# Antibody contacts on a helical, acid-rich surface: the hemerythrin-like domain-containing protein from Candidatus Epulonipiscium

The target is the hemerythrin-like domain-containing protein from unclassified Candidatus Epulonipiscium.

Target sequence: MIKWQDSYKVGIDMVDEQHKVLFDIVIQTEHILNQYAYDKYDSIIELLQKLKEYTIFHFEQEEEIMIKANYNKFFEHKVLHTDFIEKLEELVGGVDIQTDDEVIKNILIFLIEWLTEHILKVDKNMAKKISDI

Starting antibody, heavy and light variable domains, each chain numbered sequentially from its first residue: VH: QVQLQESGPGLVKPSETLSLTCSISGVSFFAQVFSWIRQSPGKGLEWIGYIFPPGRAKYNPSLKSRLTISVDTSKNQFSLKITSVTAADTAVYYCASEPFVYLTGFDYWGQGTPVTVSS VL: EIVLTQSPATLSVSPGGRASLSCRASQSVRNKFSWYQQKPGQAPRLVIYGGSNLATDISPRFSGSRSGTDFNLTISRMQSGDFAVYFCQQSSNRTNTFGQGTKLEIK

This is the structural model for those sequences.
Amino acid sequence: MIKWQDSYKVGIDMVDEQHKVLFDIVIQTEHILNQYAYDKYDSIIELLQKLKEYTIFHFEQEEEIMIKANYNKFFEHKVLHTDFIEKLEELVGGVDIQTDDEVIKNILIFLIEWLTEHILKVDKNMAKKISDI
Amino acid sequence: QVQLQESGPGLVKPSETLSLTCSISGVSFFAQVFSWIRQSPGKGLEWIGYIFPPGRAKYNPSLKSRLTISVDTSKNQFSLKITSVTAADTAVYYCASEPFVYLTGFDYWGQGTPVTVSS
Amino acid sequence: EIVLTQSPATLSVSPGGRASLSCRASQSVRNKFSWYQQKPGQAPRLVIYGGSNLATDISPRFSGSRSGTDFNLTISRMQSGDFAVYFCQQSSNRTNTFGQGTKLEIK
Repeated sequence: MIKWQDSYKVGIDMVDEQHKVLFDIVIQTEHILNQYAYDKYDSIIELLQKLKEYTIFHFEQEEEIMIKANYNKFFEHKVLHTDFIEKLEELVGGVDIQTDDEVIKNILIFLIEWLTEHILKVDKNMAKKISDI
Repeated sequence: QVQLQESGPGLVKPSETLSLTCSISGVSFFAQVFSWIRQSPGKGLEWIGYIFPPGRAKYNPSLKSRLTISVDTSKNQFSLKITSVTAADTAVYYCASEPFVYLTGFDYWGQGTPVTVSS
Repeated sequence: EIVLTQSPATLSVSPGGRASLSCRASQSVRNKFSWYQQKPGQAPRLVIYGGSNLATDISPRFSGSRSGTDFNLTISRMQSGDFAVYFCQQSSNRTNTFGQGTKLEIK
């Protein structure tokens, strides 16, 4: 599983802290998935709900920063956030105590890959442009 | 190096509003869940409620109608208000924290601040 | 509301002895269960979390266990610093309740 790296920091302390929390949720979910415990799925479902709740909060925080800075690509960035929330709700809502471990693992891989790409490609550009203001 | 510290008036008159603040340092504010917990001689420990980083509060159902927990992220503080207090609200009030992601229980506590509700 | 019932209310144990404290939940709390130690004039201190995991800097003389809705805290080779009041706590359904406490005192 991919680990958090300092190179993922975009340069806005609040955003960087919140990105780390998102990664920690995914990493902890994978850790629990690899355990030999028959009751682990309740914990996994709870962590996935925490991920959904925190993602919505985090995107609202990023969007508020963009609005205050009058960021010119705000709408494009918000569309990416909206699309991810819809996909996340679909993926998380389909997980229950009968869901196969491999399905859950593939969800976690998708989430980490999307988050990493969004941070490095989109959030870094946003942070760079806003710091130049 | 995590520090939580309660502050507020130690004496509150019946029917008025109790207001307390907890100041936090040494921990990532956005990675924690913060609770208010009180302890009275007759009732032991009673969880009042928590707040976590969407700023959403959850309250003890038996107290919910009188409670407000709020956060000021610019000051690394969270606050408790209890309206319409009575002698039953006399207690030592603690703030406490736990990680949002990990299951650990309340691993950090403030020192506690005594509050008396009396005429 | 999930009620936690601790027994006994008071337990007397000789130094060097072994203490066993009980807490029963009124319904399943899974592993969302913790034990705290409180000495006079101090805030509670986390001892066990997740039913059986030792908190940071807690001696392995402390042990937590679960059978269904029954939880136990065991303290081996009792030392003077172990005599205190102990509380159980649960955090299921995003609500928290505490037991009423067990006072552990010198026999």

Every structure and every effect on binding below is computed, a reasonable guess from a structure prediction model and not a laboratory measurement.

## CDR-H2 and the light-chain arginine

The first candidate carries two substitutions, heavy Pro54Leu and light Arg94Gly. In the starting design, which serves as the template, heavy Pro54 sits in CDR-H2 against the target's Phe57, and light Arg94 in CDR-L3 forms a salt bridge with the target's Glu53. Predicted affinity decreases sharply, so the template stays as it is. Leu54 still packs on Phe57 and adds Gln61, but Gly94 makes no steady contact, and heavy Ser28 loses its hydrogen bond to Glu17. A likely reason is the lost positive charge opposite Glu53, though the pair is never separated here.

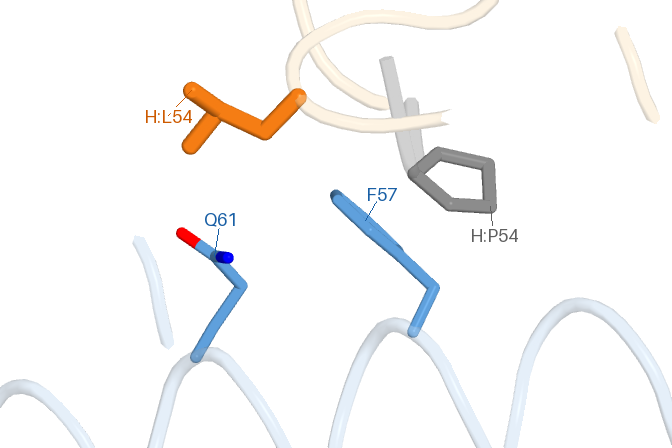
Heavy Pro54Leu, with the old side chain in gray, the new one in orange and the target's Phe57 and Gln61 in blue; the old binder is laid onto the new pose. In every panel, a dashed line is a polar contact in that particular model; the description keeps to bonds found in a majority of the models.

The next candidate makes four substitutions: heavy Phe30Thr and Phe100Trp, light Lys32His and Arg94Asn. Phe30, in CDR-H1, packs on the target's Met14, Gln18 and Phe57, and its backbone hydrogen-bonds to Tyr54. Phe100, in CDR-H3, packs on Lys50 and Tyr54, with a backbone hydrogen bond to Lys50. Light Lys32 and Arg94 pair with Glu46 and Glu53. This combination is expected to hurt binding badly, and it is dropped. The model finds no placement it trusts, so there are no new contacts to read. Thinning out positive charge opposite two glutamates probably contributes, but no single substitution can be blamed.

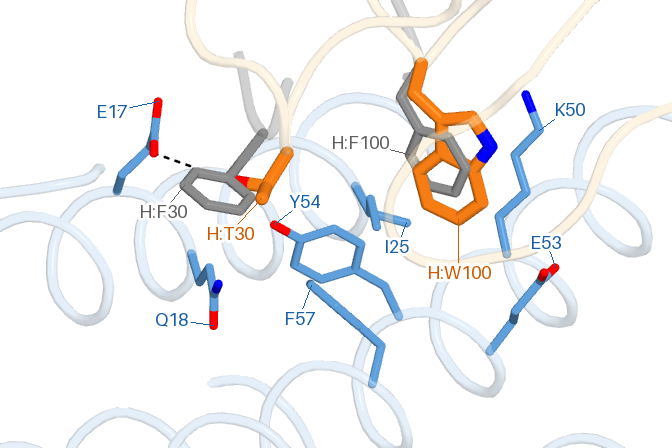
Heavy Phe30Thr and Phe100Trp, drawn with the target's Glu17, Gln18, Ile25, Lys50, Glu53, Tyr54 and Phe57.

## The CDR-H3 tip and CDR-H1

Here a single substitution is tested, heavy Tyr102Leu. Tyr102 lies in CDR-H3, where its ring packs on the target's Gln28. The change is expected to hurt a great deal, and the template keeps its tyrosine. Leu102 only grazes Gln28. With nothing else altered, the loss belongs to this position, and the likely cause is that leucine lacks the broad aromatic face and the polar hydroxyl of tyrosine.

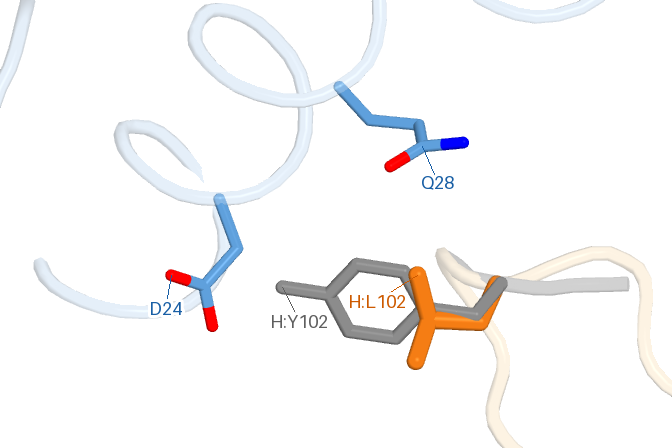
Heavy Tyr102Leu, drawn with the target's Asp24 and Gln28.

Heavy Phe30Tyr goes back to the CDR-H1 aromatic that packs on Met14, Gln18 and Phe57 of the target. Predicted affinity is essentially unchanged, and the template keeps Phe30. Tyr30 still packs on Met14 and Gln18 and holds the backbone hydrogen bond to Tyr54, but it trades Phe57 for Glu17. That swap may be why the result is level: the ring is preserved, and the added hydroxyl is tolerated beside a polar neighbor.

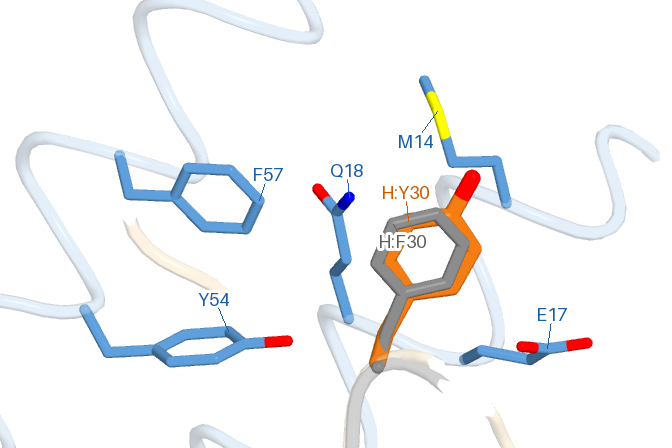
Heavy Phe30Tyr, drawn with the target's Met14, Glu17, Gln18, Tyr54 and Phe57.

Two more CDR-H1 substitutions come together, heavy Ser28Gly and Ala31Ser. Ser28 hydrogen-bonds to the target's Glu17, while Ala31 merely brushes Val21. Predicted affinity increases, and this candidate becomes the new template. Gly28 hardly meets Glu17, yet the backbones of Phe29, Phe30 and Ser31 now all hydrogen-bond to that same glutamate, and Phe30 packs on it as well. One plausible reading is that a small glycine lets the loop settle closer to Glu17, but the model doesn't say which substitution matters more.

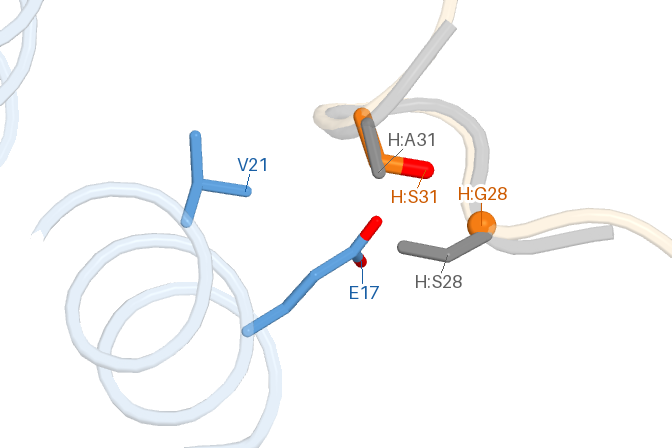
Heavy Ser28Gly and Ala31Ser, drawn with the target's Glu17 and Val21.

## Arginines in CDR-H2 and CDR-L1

The next candidate pairs heavy Arg56Val with light Arg30Lys. In the current template, heavy Arg56 of CDR-H2 makes a salt bridge with the target's Glu60. Light Arg30 of CDR-L1 packs on Asp42 and makes salt bridges with Asp42 and Glu46. Predicted affinity drops steeply, and both arginines stay. Val56 has no steady contact, and Lys30 keeps the link to Asp42 but not the one to Glu46. The simplest inference is that valine, being uncharged, can't answer the acidic residue facing it. The share owed to lysine remains unknown.

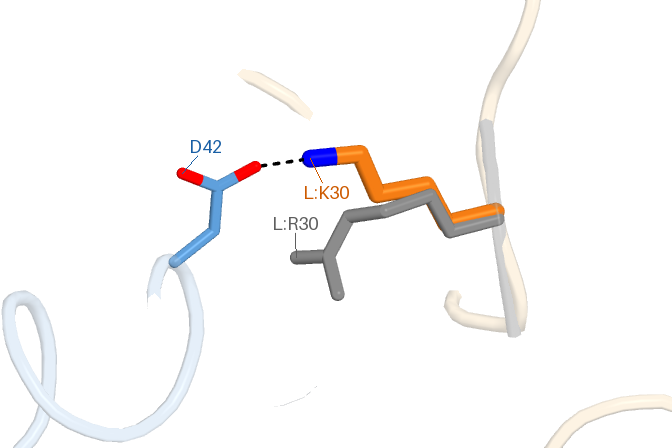
Light Arg30Lys, drawn with the target's Asp42, the old binder laid onto the new pose.

## CDR-H1 again, then CDR-H3

Heavy Gly28His and Phe29Val are introduced together. Gly28 lies just within reach of the target's Glu17, and the backbone of Phe29 hydrogen-bonds to it. The pair is expected to hurt strongly, so the template is unchanged. The model isn't sure where the altered loop goes, which leaves no reliable contacts to compare. Both substitutions change side-chain size a good deal, one up and one down, and that may unsettle the loop.

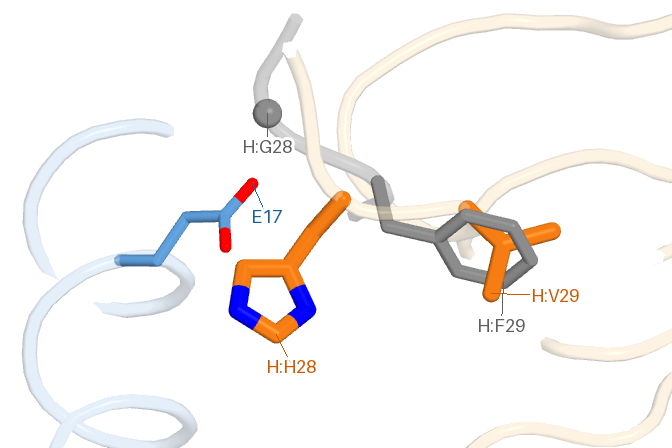
Heavy Gly28His and Phe29Val laid onto the earlier design's pose, drawn with the target's Glu17.

Heavy Leu103Asp changes a CDR-H3 residue that has no steady contact with the target. Predicted affinity increases, and Asp103 joins the template. The new side chain forms a salt bridge with the target's Lys50, although it also sits near Glu46, which carries the same negative charge. Since this is a lone substitution, the gain is its own, and the pairing with Lys50 presumably outweighs the repulsion from Glu46.

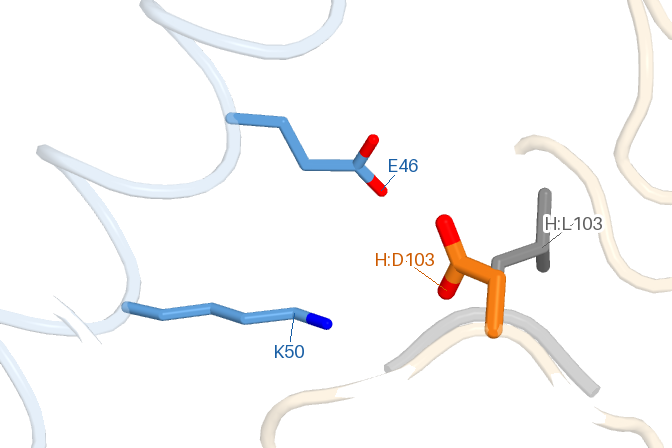
Heavy Leu103Asp, drawn with the target's Glu46 and Lys50.

## CDR-H2 and its CDR-H1 neighbors

Heavy Pro53Thr alters a CDR-H2 residue that packs on the target's Phe57. Predicted affinity barely moves, and Pro53 is retained. Thr53 packs on Phe57 as well, and neighboring heavy Phe52 now reaches it too. Proline and threonine are both compact, so it is reasonable that they do a similar job here.

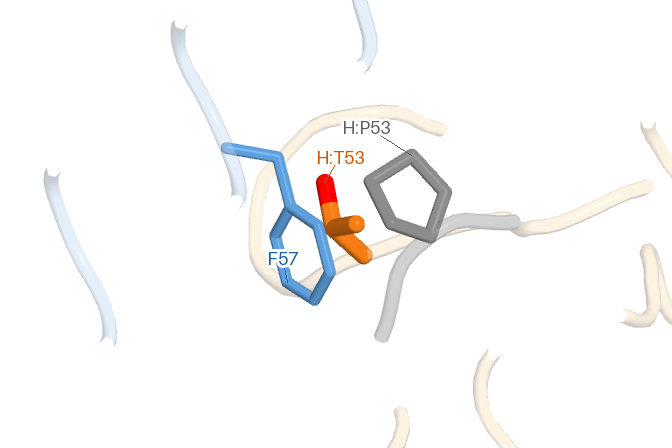
Heavy Pro53Thr, drawn with the target's Phe57.

Heavy Phe29His is tested alone. Phe29 contacts the target through its backbone, which hydrogen-bonds to Glu17. The substitution is expected to hurt, plainly though not drastically, and phenylalanine stays. His29 keeps the same backbone hydrogen bond, so the contacts don't explain the decrease. Perhaps the greasy ring supports the loop in a way that the more polar histidine does not.

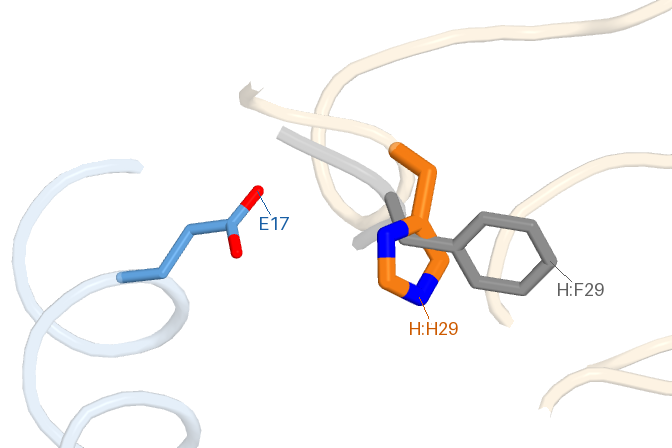
Heavy Phe29His, drawn with the target's Glu17.

Four heavy-chain substitutions arrive at once: Gln32Asn, Phe52Tyr, Pro53Leu and Pro54Ala. Gln32 has no steady contact. Phe52 packs on the target's Tyr54, Pro53 on Phe57, and Pro54 only skims Phe57. Predicted affinity increases, and all four enter the template. Tyr52 hydrogen-bonds to Glu53 and packs on it, Leu53 packs on Glu53, Tyr54 and Phe57, and Arg56 now forms a salt bridge with Glu53. The backbone of Val101 also gains a hydrogen bond to Lys50. Asn32 and Ala54 add no steady contact. The larger nonpolar side chain at 53 and the new hydroxyl at 52 are likely contributors, but the gain belongs to the set.

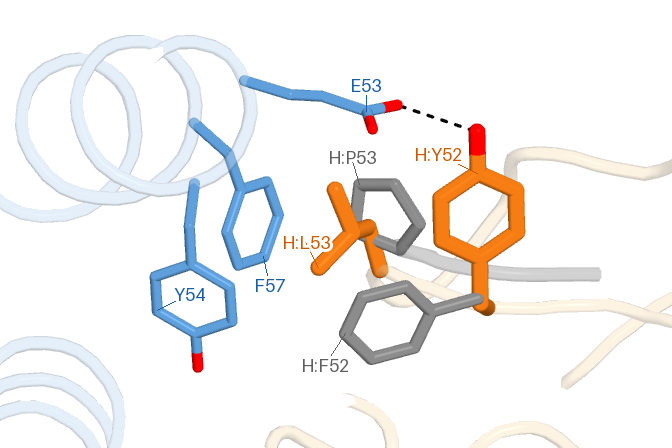
Heavy Phe52Tyr and Pro53Leu, drawn with the target's Glu53, Tyr54 and Phe57.

## The CDR-H3 valine and the charges around it

Heavy Val101Leu enlarges a CDR-H3 side chain by very little. Val101 packs on the target's Asp24, Ile25 and Gln28, and its backbone hydrogen-bonds to Lys50. Predicted affinity nonetheless decreases sharply, and valine stays. Leu101 shows the same contacts, so they give no explanation. A tight fit that leaves no room for the bulkier leucine is one possibility.

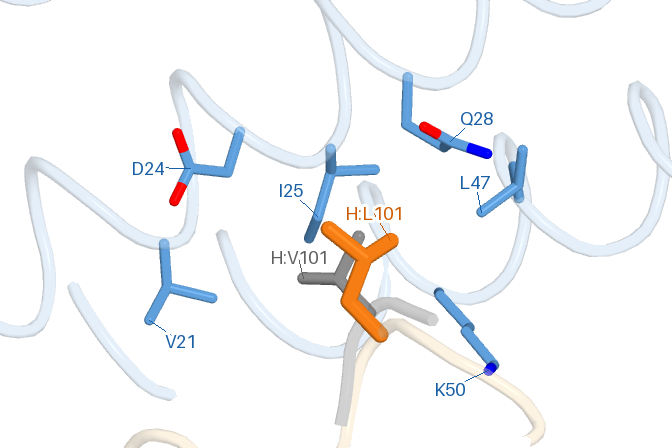
Heavy Val101Leu, drawn with the target's Val21, Asp24, Ile25, Gln28, Leu47 and Lys50.

A broader candidate combines heavy Val101Arg and Asp103Ala with light Lys32Arg and Arg94His. Besides the Val101 contacts just described, Asp103 pairs with the target's Lys50, light Lys32 with Glu46, and light Arg94 with Glu53. This group is expected to hurt severely, and none of it is kept. Arg101 packs only on Asp24, while Ala103 and His94 have no steady contact. Light Arg32 still pairs with Glu46, and Phe100 and Tyr102 pick up packing on Ile25 and Ile32. The loss of charge pairs at heavy 103 and light 94 fits the decrease, without showing which counts most.

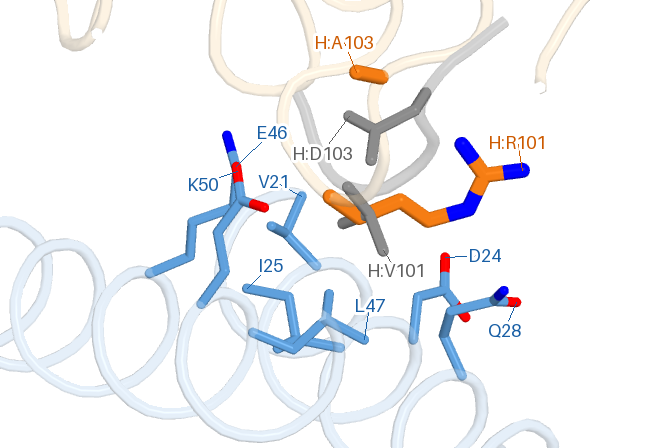
Heavy Val101Arg and Asp103Ala, drawn with the target's Val21, Asp24, Ile25, Gln28, Glu46, Leu47 and Lys50.

## CDR-H1, CDR-H2 and CDR-H3 together

Next come heavy Gly28Ser, Phe29His, Arg56Leu and Asp103Ser. In the template, Gly28 just touches the target's Glu17, Phe29 hydrogen-bonds to it through the backbone, Arg56 pairs with Glu53, and Asp103 pairs with Lys50. Predicted affinity falls heavily, and the template stands. Ser28 does hydrogen-bond to Glu17, but the backbone hydrogen bonds from 29, 30 and 31 to that residue disappear. Leu56 and Ser103 make only marginal contact. Losing two charge pairs is a likely part of the cost.

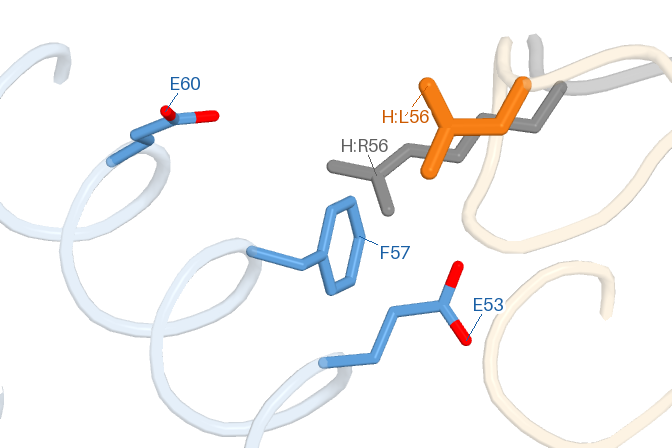
Heavy Arg56Leu, drawn with the target's Glu53, Phe57 and Glu60.

Another heavy-chain set is Gly28Thr, Phe30Leu, Leu53Gly and Phe100Leu. Gly28 is the light touch on Glu17, Phe30 packs on Met14, Glu17, Gln18 and Phe57, Leu53 packs on Glu53, Tyr54 and Phe57, and Phe100 packs on Lys50 and Tyr54. The set is expected to hurt greatly, and it is discarded. Thr28 gains a hydrogen bond to Glu17, and Leu30 and Leu100 keep their packing partners. Gly53, however, only nudges Phe57, and the backbones of 29, 30 and 31 let go of Glu17. Glycine has no side chain to cover the nonpolar patch, which probably accounts for some of the decrease.

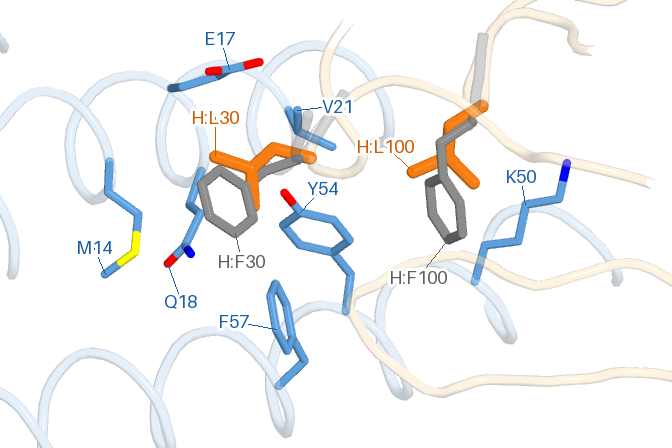
Heavy Phe30Leu and Phe100Leu, drawn with the target's Met14, Glu17, Gln18, Val21, Lys50, Tyr54 and Phe57.

Heavy Ser31Glu, Tyr52Met, Tyr102Phe and Asp103Thr form the next candidate. Ser31 hydrogen-bonds to the target's Glu17 through both backbone and side chain, Tyr52 hydrogen-bonds to Glu53 and packs on it, Tyr102 packs on Gln28, and Asp103 pairs with Lys50. A large decrease in predicted affinity follows, with no change to the template. The modelled pose is too uncertain to list new contacts. Placing a negative glutamate where serine meets Glu17 is a probable problem, though not an isolated one.

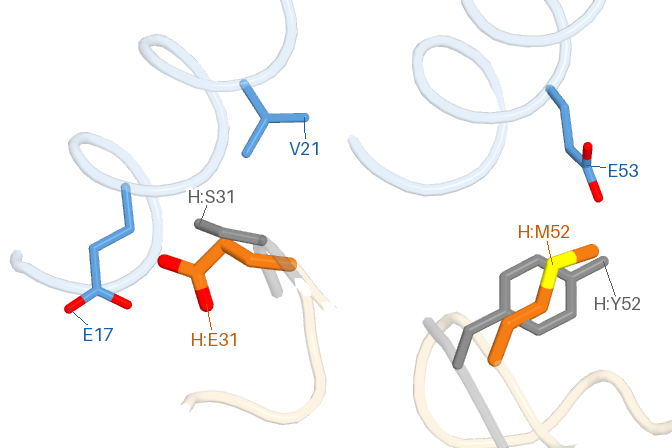
Heavy Ser31Glu and Tyr52Met, drawn with the target's Glu17, Val21 and Glu53.

Heavy Leu53Gly returns, now beside heavy Pro99Asp. Leu53 packs on the target's Glu53, Tyr54 and Phe57, and Pro99 has no steady contact. The pair is expected to hurt, clearly but less than the wider sets, and the template keeps both residues. Gly53 retains only a faint touch on Phe57, Asp99 adds nothing steady, and the Arg56 salt bridge with Glu53 and the Val101 backbone hydrogen bond to Lys50 are lost. The missing leucine side chain is a reasonable suspect, but Asp99 can't be cleared.

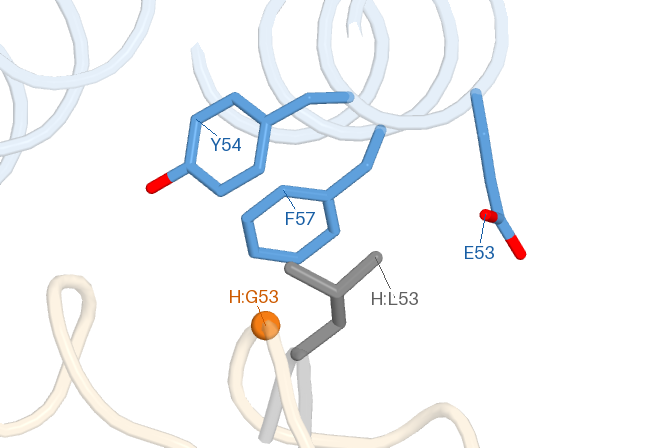
Heavy Leu53Gly, drawn with the target's Glu53, Tyr54 and Phe57.

## The complete interface

The overall best is the template formed by Gln32Asn, Phe52Tyr, Pro53Leu and Pro54Ala on top of Ser28Gly, Ala31Ser and Leu103Asp, all in the heavy chain. Its predicted affinity is far higher than that of the starting design.

Final design: VH: QVQLQESGPGLVKPSETLSLTCSISGVGFFSNVFSWIRQSPGKGLEWIGYIYLAGRAKYNPSLKSRLTISVDTSKNQFSLKITSVTAADTAVYYCASEPFVYDTGFDYWGQGTPVTVSS VL: EIVLTQSPATLSVSPGGRASLSCRASQSVRNKFSWYQQKPGQAPRLVIYGGSNLATDISPRFSGSRSGTDFNLTISRMQSGDFAVYFCQQSSNRTNTFGQGTKLEIK

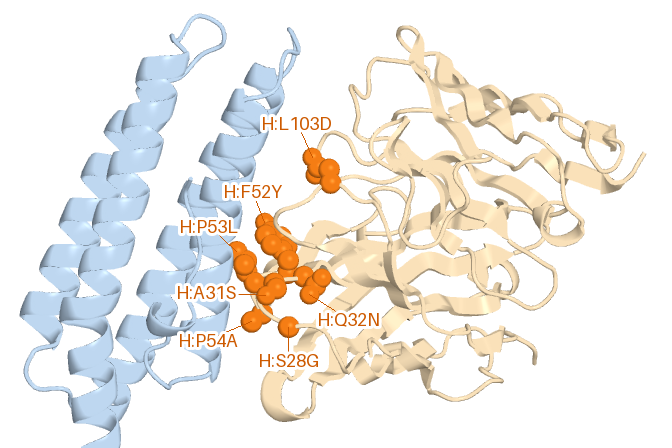
The whole final complex, with the target in pale blue, the binder in pale orange and the side chains that differ from the start as orange spheres.

## What this target wants from a binder

The predictions favor a heavy chain that covers the helical surface with aromatic and nonpolar side chains and places charges with care. In CDR-H3, Tyr102 and Val101 look the least replaceable, since leucine alone at either is costly. Asp103 is favored for its pairing with Lys50. Phe100 should probably stay, although its replacements were only tried in groups.

In CDR-H1, position 30 accepts phenylalanine or tyrosine, and position 29 prefers phenylalanine to histidine. Gly28 and Ser31 work as a pair, with the credit unresolved. In CDR-H2, position 53 tolerates proline or threonine and seems to do well with leucine, while glycine appears only in weaker candidates. Tyr52 and Arg56 both suit Glu53, but the evidence for each comes from combinations.

The light chain's task is positive charge: Arg30, Lys32 and Arg94 face Asp42, Glu46 and Glu53. Every candidate that changes one of them is predicted to be much weaker, always alongside other substitutions. The things to avoid are neutral residues in place of these charges, extra negative charge near Glu17, and added bulk at heavy 101.